# Tuning a nanobody against an AAA-ATPase-like protein

The target is an AAA-ATPase-like domain-containing protein, possibly a single domain of it, from a Rickettsiales endosymbiont of Peranema trichophorum.

Target sequence: MSFVYDDIVDDWFSEAISIESYDSFVRSLVDGDMEKFEMYITSYIMQSGSYFDFNKNTPEQVFHVFILGLVVGLRGEYYIRSNQESGLGRFDVVMLPKQSGRAGILLEFKATDDPKKLKAKAKEGLKQVKDKQYLELFKQNGVKEVVAIGLAFSGKQMSLMSEKVLLEHK

Starting nanobody: EVKLVESGGGLVQPGGSLRLSCAASGSTISDMAIGWYRQTPGKQRDLVADIFGEGVTLYGDSVKGRFTISRDNTKNTVYLQMNSLKPEDTAVYYCYGDDVRSGSYWGQGTQVTVSS

Predicted starting complex, target first:
Amino acid sequence: MSFVYDDIVDDWFSEAISIESYDSFVRSLVDGDMEKFEMYITSYIMQSGSYFDFNKNTPEQVFHVFILGLVVGLRGEYYIRSNQESGLGRFDVVMLPKQSGRAGILLEFKATDDPKKLKAKAKEGLKQVKDKQYLELFKQNGVKEVVAIGLAFSGKQMSLMSEKVLLEHK
Amino acid sequence: EVKLVESGGGLVQPGGSLRLSCAASGSTISDMAIGWYRQTPGKQRDLVADIFGEGVTLYGDSVKGRFTISRDNTKNTVYLQMNSLKPEDTAVYYCYGDDVRSGSYWGQGTQVTVSS
């Protein structure tokens, strides 16, 4: 992850994203309205062409930086952690709520050069994020419910699959 | 540039204790998720303990209840208190840090050996 991407995200967020649009986007995620959440991300991809070069060859890392830039405004309400794992090929975002009673959020990102595979890749990401140790992070920190989200990108197109995971306490 | 330097490893008898330290420079640890991984020869690195935010922690199953991770923001240092050590805890322990905006960092490792 280069220093240049951090600067681009800061400039992009301050100049391109309206506060009213962003509040609605944030609420869709917090409320679990995945149709609206997907619609807002799609709109932001279309608005962000001058800051990000979204095409079918764009590395997953670029989409990861893009999504991090969108959710970083929630650091007041969530502890946000990203796992950049070189050599393992996956990037995920963990959002652990600061307030009790809220669901945790897990996002896994996939890229493909074939838009016809978007749904399959989103489903693959959803399965993979559920297999990671981050469900245990939520469990050990008192979270009872997690929204797991698989996101797939091909250029400016995307697909989203999600599932609510209930964490058991015994 | 962020650097992580481990210390406190060594030889200890079963049932004993050690305290590992990870000193960070080039960034403030309060902005980072910092933790410990361990590795035995021929195996992948396993999570031992992780801390971020205001005391959010994660422990590996084999160390939960015996190890405690903590941090001291005034010393820019993370600690791993290891109690009730077992021969199975023998490994190289690596400090690992992750800053959402600047990436991830590994220390050089410190050897812990638990043997009678």

Numbering is sequential along each chain. All structures and outcomes here are computed, and experiments might show something different.

The site spans strands and neighboring helices. In the binder's CDR2 loop, Asp50 forms a salt bridge with target Arg81, while Phe52 rests against target Tyr79, Arg81 and Leu137. The loop's backbone hydrogen-bonds to target Gln140 and Asn141. In CDR3, Val100 meets target Leu68, and Arg101 pairs with target Asp10.

Each variant is made from and compared with the reference, the best design so far.

## 1. Positions 50, 96 and 101

The first variant changes aspartate 50 to arginine, tyrosine 96 to isoleucine and arginine 101 to lysine. It ranks far below the starting nanobody.

No reliable binding pose emerges. Putting a positive charge opposite target Arg81, in place of its acidic partner, is a plausible cause, though the mutations cannot be separated.

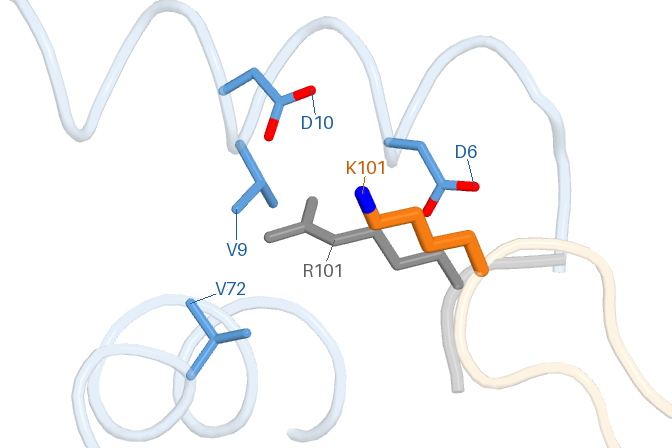
Arginine 101 to lysine, overlaid on the earlier pose near target Asp6 and Asp10, with the old side chain gray, the new orange and the target blue. Only one of the repeated predictions is pictured each time, with dashes for its possible hydrogen bonds; only those that persist from model to model count as bonds in the text.

## 2. Positions 52 and 54

Mutating phenylalanine 52 to tryptophan and glutamate 54 to proline is predicted to strengthen binding.

The larger ring keeps the old contacts and adds target Ile80, Val94 and Leu96. Glu54 only grazes target Tyr79, whereas proline sits against both Tyr79 and Leu96. Fuller coverage of these nonpolar strand residues may outweigh a hydrogen bond to target Asn141, lost as the pose shifts. This variant becomes the reference.

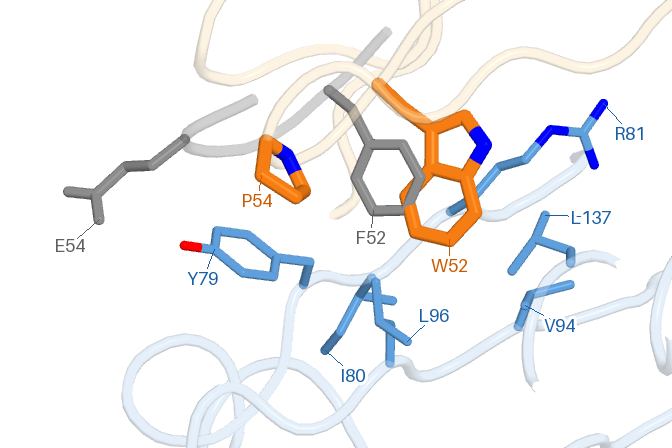
Phenylalanine 52 to tryptophan and glutamate 54 to proline, beside target Tyr79, Val94 and Leu96.

## 3. Positions 29, 52, 54 and 101

Isoleucine 29 to valine, tryptophan 52 to phenylalanine, proline 54 to glutamate and arginine 101 to serine are together strongly disfavored by the calculation.

The binder cannot be placed reliably. Undoing the previous gain probably hurts, but the starting nanobody docks with Phe52 and Glu54, so Val29 or Ser101 likely contributes too.

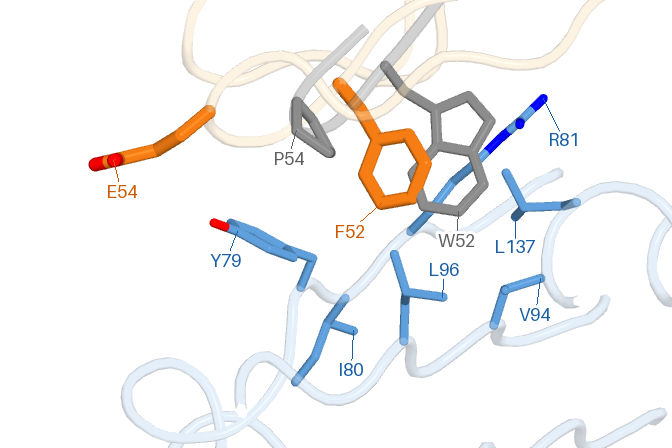
Tryptophan 52 to phenylalanine and proline 54 to glutamate, near target Tyr79 and Leu96.

## 4. Positions 50 and 100

With aspartate 50 to tryptophan and valine 100 to tyrosine, the design scores far below the reference.

Its pose is uncertain. Tryptophan cannot supply the salt bridge to target Arg81, and tyrosine may be too bulky where valine fits against target Leu68 and Val72.

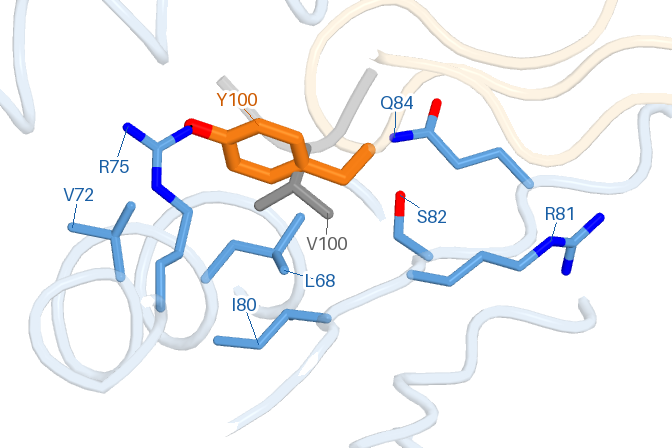
Valine 100 to tyrosine, among target Leu68, Val72 and Ile80.

## 5. Positions 58, 59, 98 and 100

This variant combines leucine 58 to isoleucine, tyrosine 59 to lysine, aspartate 98 to serine and valine 100 to leucine. It is expected to be a much weaker binder.

The pose moves, and Ser98 loses aspartate's hydrogen bonds to target Ser82 and Gln84. Ile58 gives up packing against target Arg81 and Leu137. Lys59 pairs with target Glu85 but approaches the like-charged Arg90, while Leu100 trades target Val72 for Ile80.

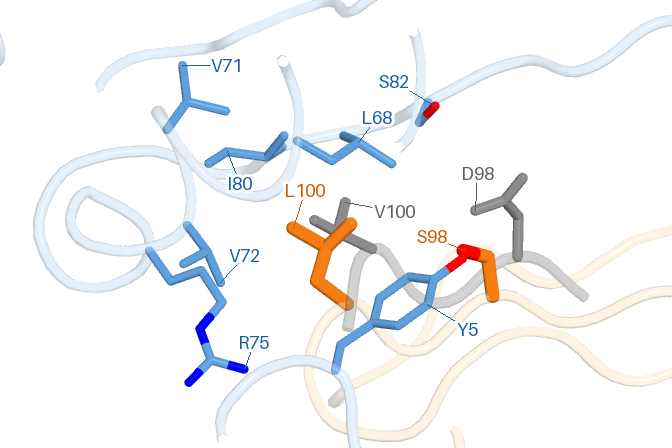
Valine 100 to leucine and aspartate 98 to serine, near target Leu68, Ile80 and Ser82.

## 6. Positions 99 and 102

Changing aspartate 99 to tyrosine and serine 102 to glycine is predicted to weaken binding.

The contacts do not explain this: Tyr99 gains a backbone hydrogen bond to target Gln84, and binder Arg101 regains its salt bridge with target Asp10.

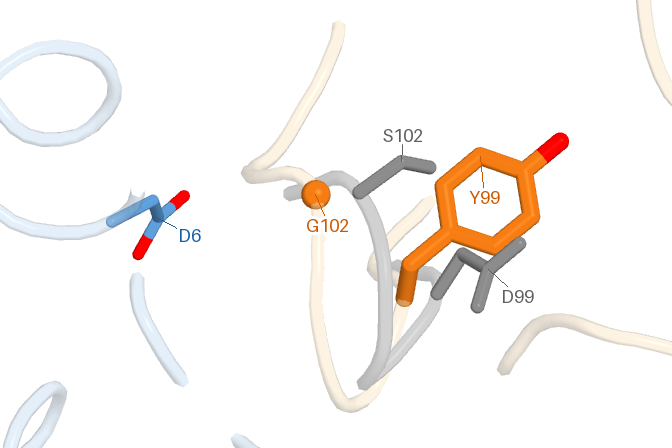
Aspartate 99 to tyrosine and serine 102 to glycine, with target Asp6.

## 7. Positions 53, 58 and 101

Glycine 53 to proline, leucine 58 to isoleucine and arginine 101 to leucine leave the ranking essentially unchanged.

Leu101 removes a positive charge beside target Arg75 and lies against that residue and Val72. Pro53 settles on target Tyr79. These gains may be offset as binder Asp98 loses hydrogen bonds and Ile58 leaves target Arg81. The mutations are not kept.

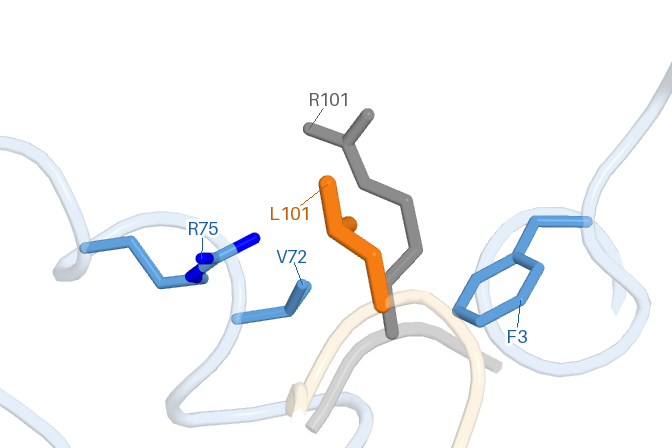
Arginine 101 to leucine, beside target Val72 and Arg75.

## 8. Positions 53, 100, 101 and 103

A variant carrying glycine 53 to serine, valine 100 to isoleucine, arginine 101 to leucine and glycine 103 to glutamate ranks lower.

Ser53 meets target Tyr79, Ile100 reaches target Ile80, Leu101 takes over target Leu68, and Glu103 hydrogen-bonds to target Ser2. However, the pose shifts, parting binder Pro54 from target Tyr79 and binder Val56 from target Leu137. Local gains may be costing fit elsewhere.

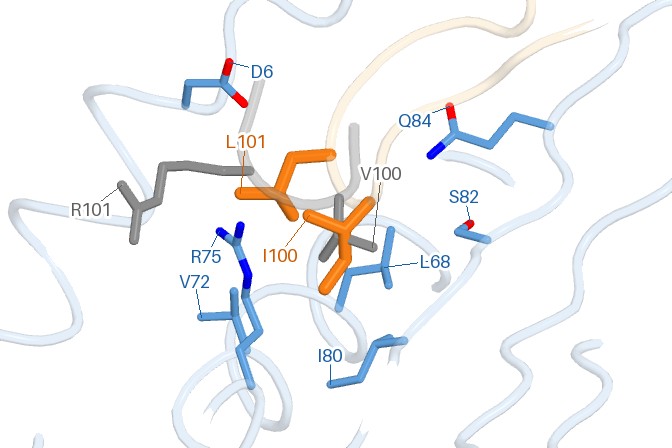
Valine 100 to isoleucine and arginine 101 to leucine, near target Leu68, Val72 and Arg75.

## 9. Positions 54, 56, 58 and 59

Next come proline 54 to aspartate, valine 56 to proline, leucine 58 to phenylalanine and tyrosine 59 to serine. The calculation disfavors the set.

Asp54 hydrogen-bonds to target Tyr79, Pro56 covers target Leu96, and Phe58 spreads along the helix. The backbone bond from position 59 moves from target Gln133 to Gln140. The price of this repositioning may fall on CDR3, where Asp98 loses its hydrogen bonds to target Gln84.

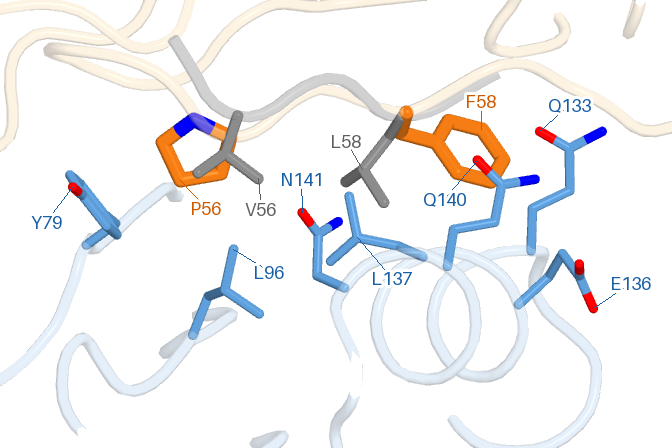
Leucine 58 to phenylalanine and valine 56 to proline, near target Tyr79 and Leu137, with the old binder overlaid on the new pose.

## 10. Positions 53, 58, 100 and 101

Combining glycine 53 to proline, leucine 58 to isoleucine, valine 100 to leucine and arginine 101 to leucine is predicted to weaken binding greatly.

Only Leu100 distinguishes this from variant 7, so it is costly in this background. It reaches target Arg75 and Ile80, but the binder shifts: Pro53 has no stable contact, Leu101 moves to target Tyr5, and Tyr59 loses its backbone bond to target Gln133.

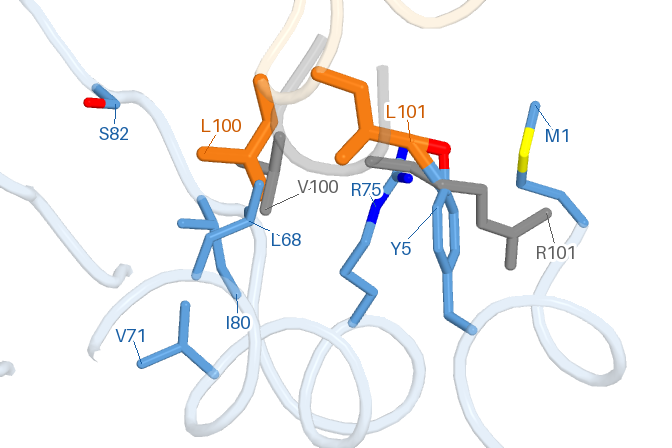
Valine 100 to leucine and arginine 101 to leucine, with target Tyr5, Leu68 and Arg75.

## 11. Positions 56, 100 and 101

With valine 56 to serine, valine 100 to leucine and arginine 101 to leucine, the variant scores above the reference and replaces it.

Ser56 exchanges nonpolar contact with target Leu137 for a hydrogen bond to Asn141. Leu100 nestles among target Leu68, Arg75 and Ile80, and its backbone bonds to Gln84. Leu101 touches target Arg75 without charge repulsion. Variant 10 has the same two leucines, so their value appears to depend on the accompanying CDR2 residues.

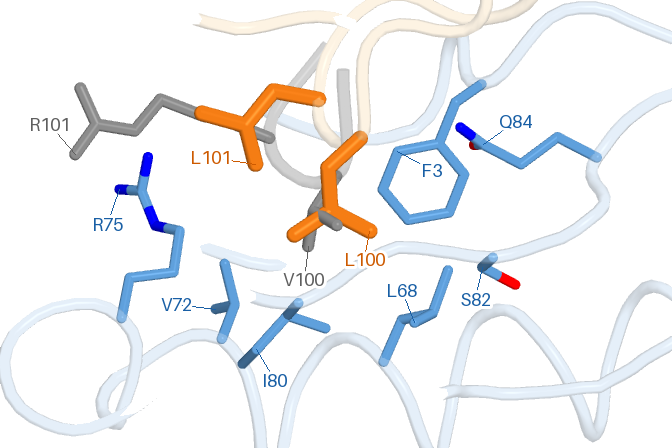
Valine 100 to leucine and arginine 101 to leucine, with target Arg75, Ile80 and Gln84.

## 12. Positions 54 and 57

Proline 54 to threonine plus threonine 57 to asparagine ranks far lower.

No dependable pose is found. In the reference, Pro54 covers target Tyr79 and Leu96, and the Thr57 backbone bonds to target Gln140. Losing proline's rigidity might unsettle both contacts.

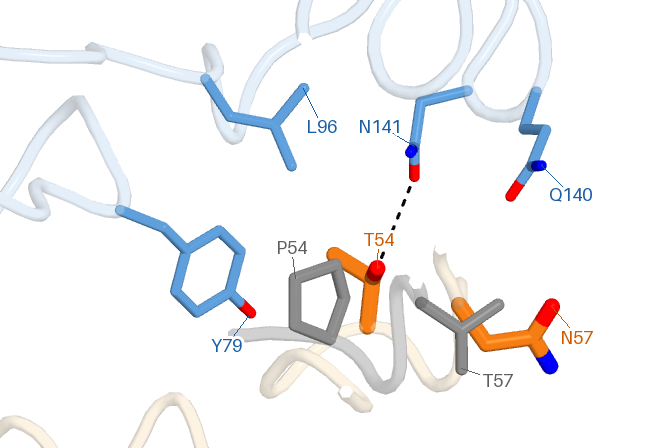
Proline 54 to threonine and threonine 57 to asparagine, near target Tyr79 and Gln140.

## 13. Positions 96 and 102

Mutating tyrosine 96 to phenylalanine and serine 102 to glycine is expected to give a weaker binder.

Without its hydroxyl, the ring no longer holds against target Glu85 and Leu88, and binder Asp98 and Asp99 lose hydrogen bonds to target Gln84. Gly102, also present in variant 6, only brushes the target and may make CDR3 too flexible.

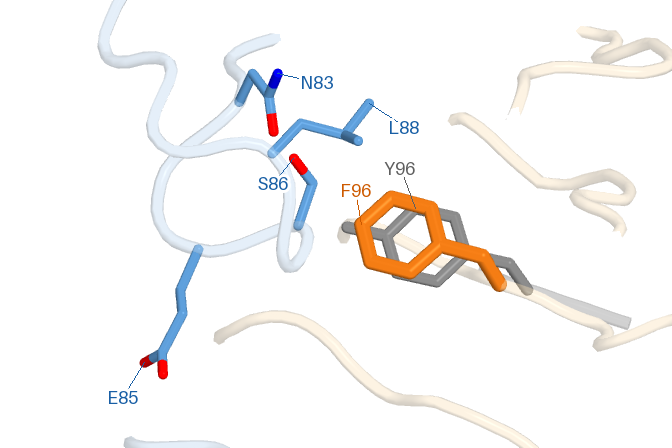
Tyrosine 96 to phenylalanine, beside target Glu85 and Leu88.

## 14. Positions 33, 53, 57 and 102

Here the mutations are alanine 33 to valine, glycine 53 to proline, threonine 57 to serine and serine 102 to tyrosine. The calculation favors this variant, making it the reference.

Three marginal positions now pack against the target: Val33 on Arg81, Pro53 on Tyr79, and Tyr102 on Ser2 and Arg75. Ser57 preserves the backbone bond to target Gln140. Larger side chains plausibly fill unused space, though none can be credited alone.

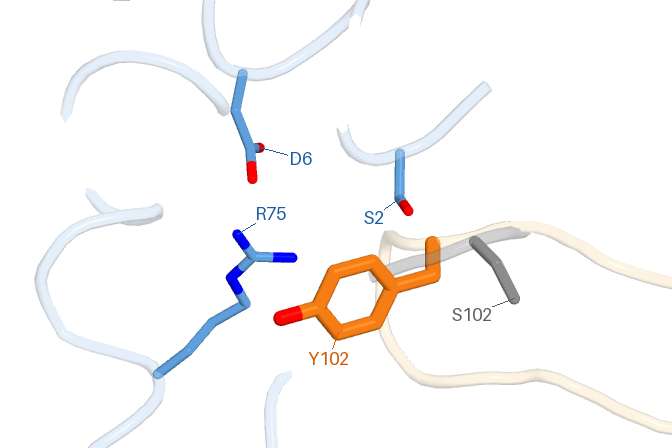
Serine 102 to tyrosine, near target Ser2 and Arg75, with the old binder overlaid on the new pose.

## 15. Positions 59 and 100

Tyrosine 59 to arginine with leucine 100 to lysine is predicted to weaken binding sharply.

In the current reference, Leu100 rests on target Tyr79 and Arg81, but lysine finds no lasting partner. Arg59 loses the backbone bond to target Gln133. Added positive charge probably suits this arginine-bearing surface poorly.

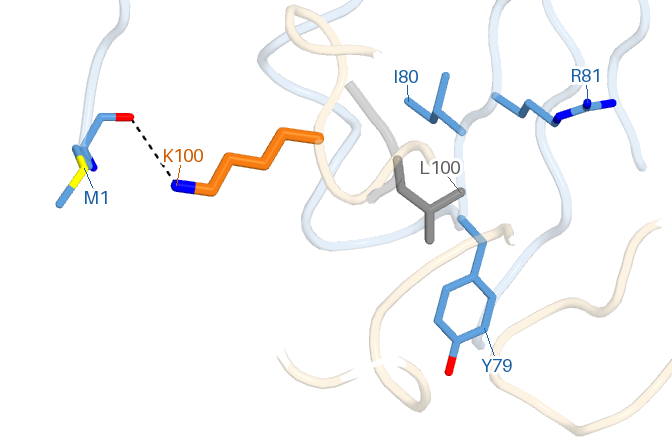
Leucine 100 to lysine, beside target Tyr79, Ile80 and Arg81.

## 16. Positions 50, 57, 58 and 100

Aspartate 50 to serine, serine 57 to glycine, leucine 58 to isoleucine and leucine 100 to valine together score far below the reference.

Gly57 and Ile58 keep their helix contacts, but Ser50 loses the salt bridge to target Arg81, a likely penalty. Val100 moves to target Leu68, Val72 and Ile80, and binder Tyr102 leaves target Ser2 and Arg75.

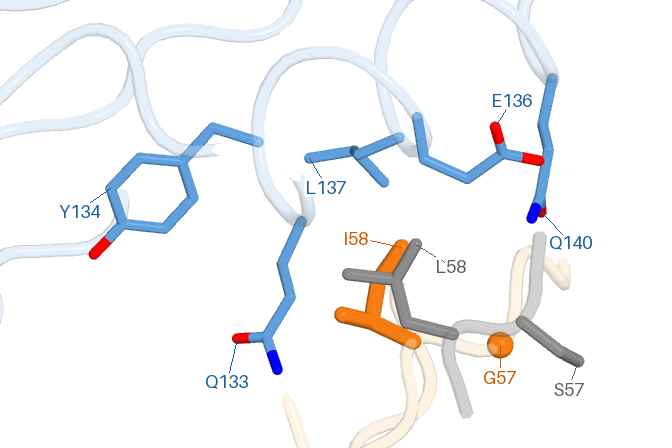
Leucine 58 to isoleucine and serine 57 to glycine, along target Gln133, Leu137 and Gln140.

## What this target wants

Variant 14 is the best design, ranking far above the start and carrying the mutations of variants 2 and 11 as well as its own.

Final sequence: EVKLVESGGGLVQPGGSLRLSCAASGSTISDMVIGWYRQTPGKQRDLVADIWPPGSSLYGDSVKGRFTISRDNTKNTVYLQMNSLKPEDTAVYYCYGDDLLYGSYWGQGTQVTVSS

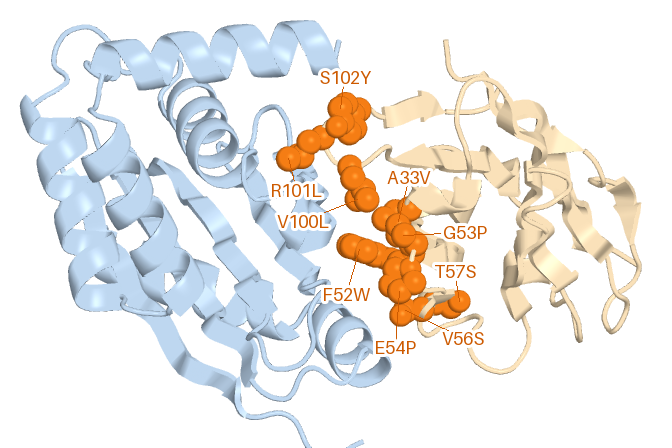
The final complex, with the target pale blue, the binder pale orange and side chains that differ from the start as orange spheres.

The predictions favor acidic partners for target Arg81, supplied by binder Asp50 and Asp98, with Val33 packed alongside. They favor a large aromatic at binder position 52 and prolines at 53 and 54 to cover target Tyr79. Along the helix, the preferred binder has a small polar residue at 56, leucine at 58 and backbone hydrogen bonds from 57 and 59. In CDR3, uncharged Leu100, Leu101 and Tyr102 cover the surface around target Arg75 and Ile80, although Leu100 is favored only with a compatible CDR2.

The calculations disfavor variants that replace binder Asp50 or Pro54, add positive charge at 59 or 100, or put glycine at 102. Each of these changes comes with other mutations, so the patterns are inferences to test one position at a time.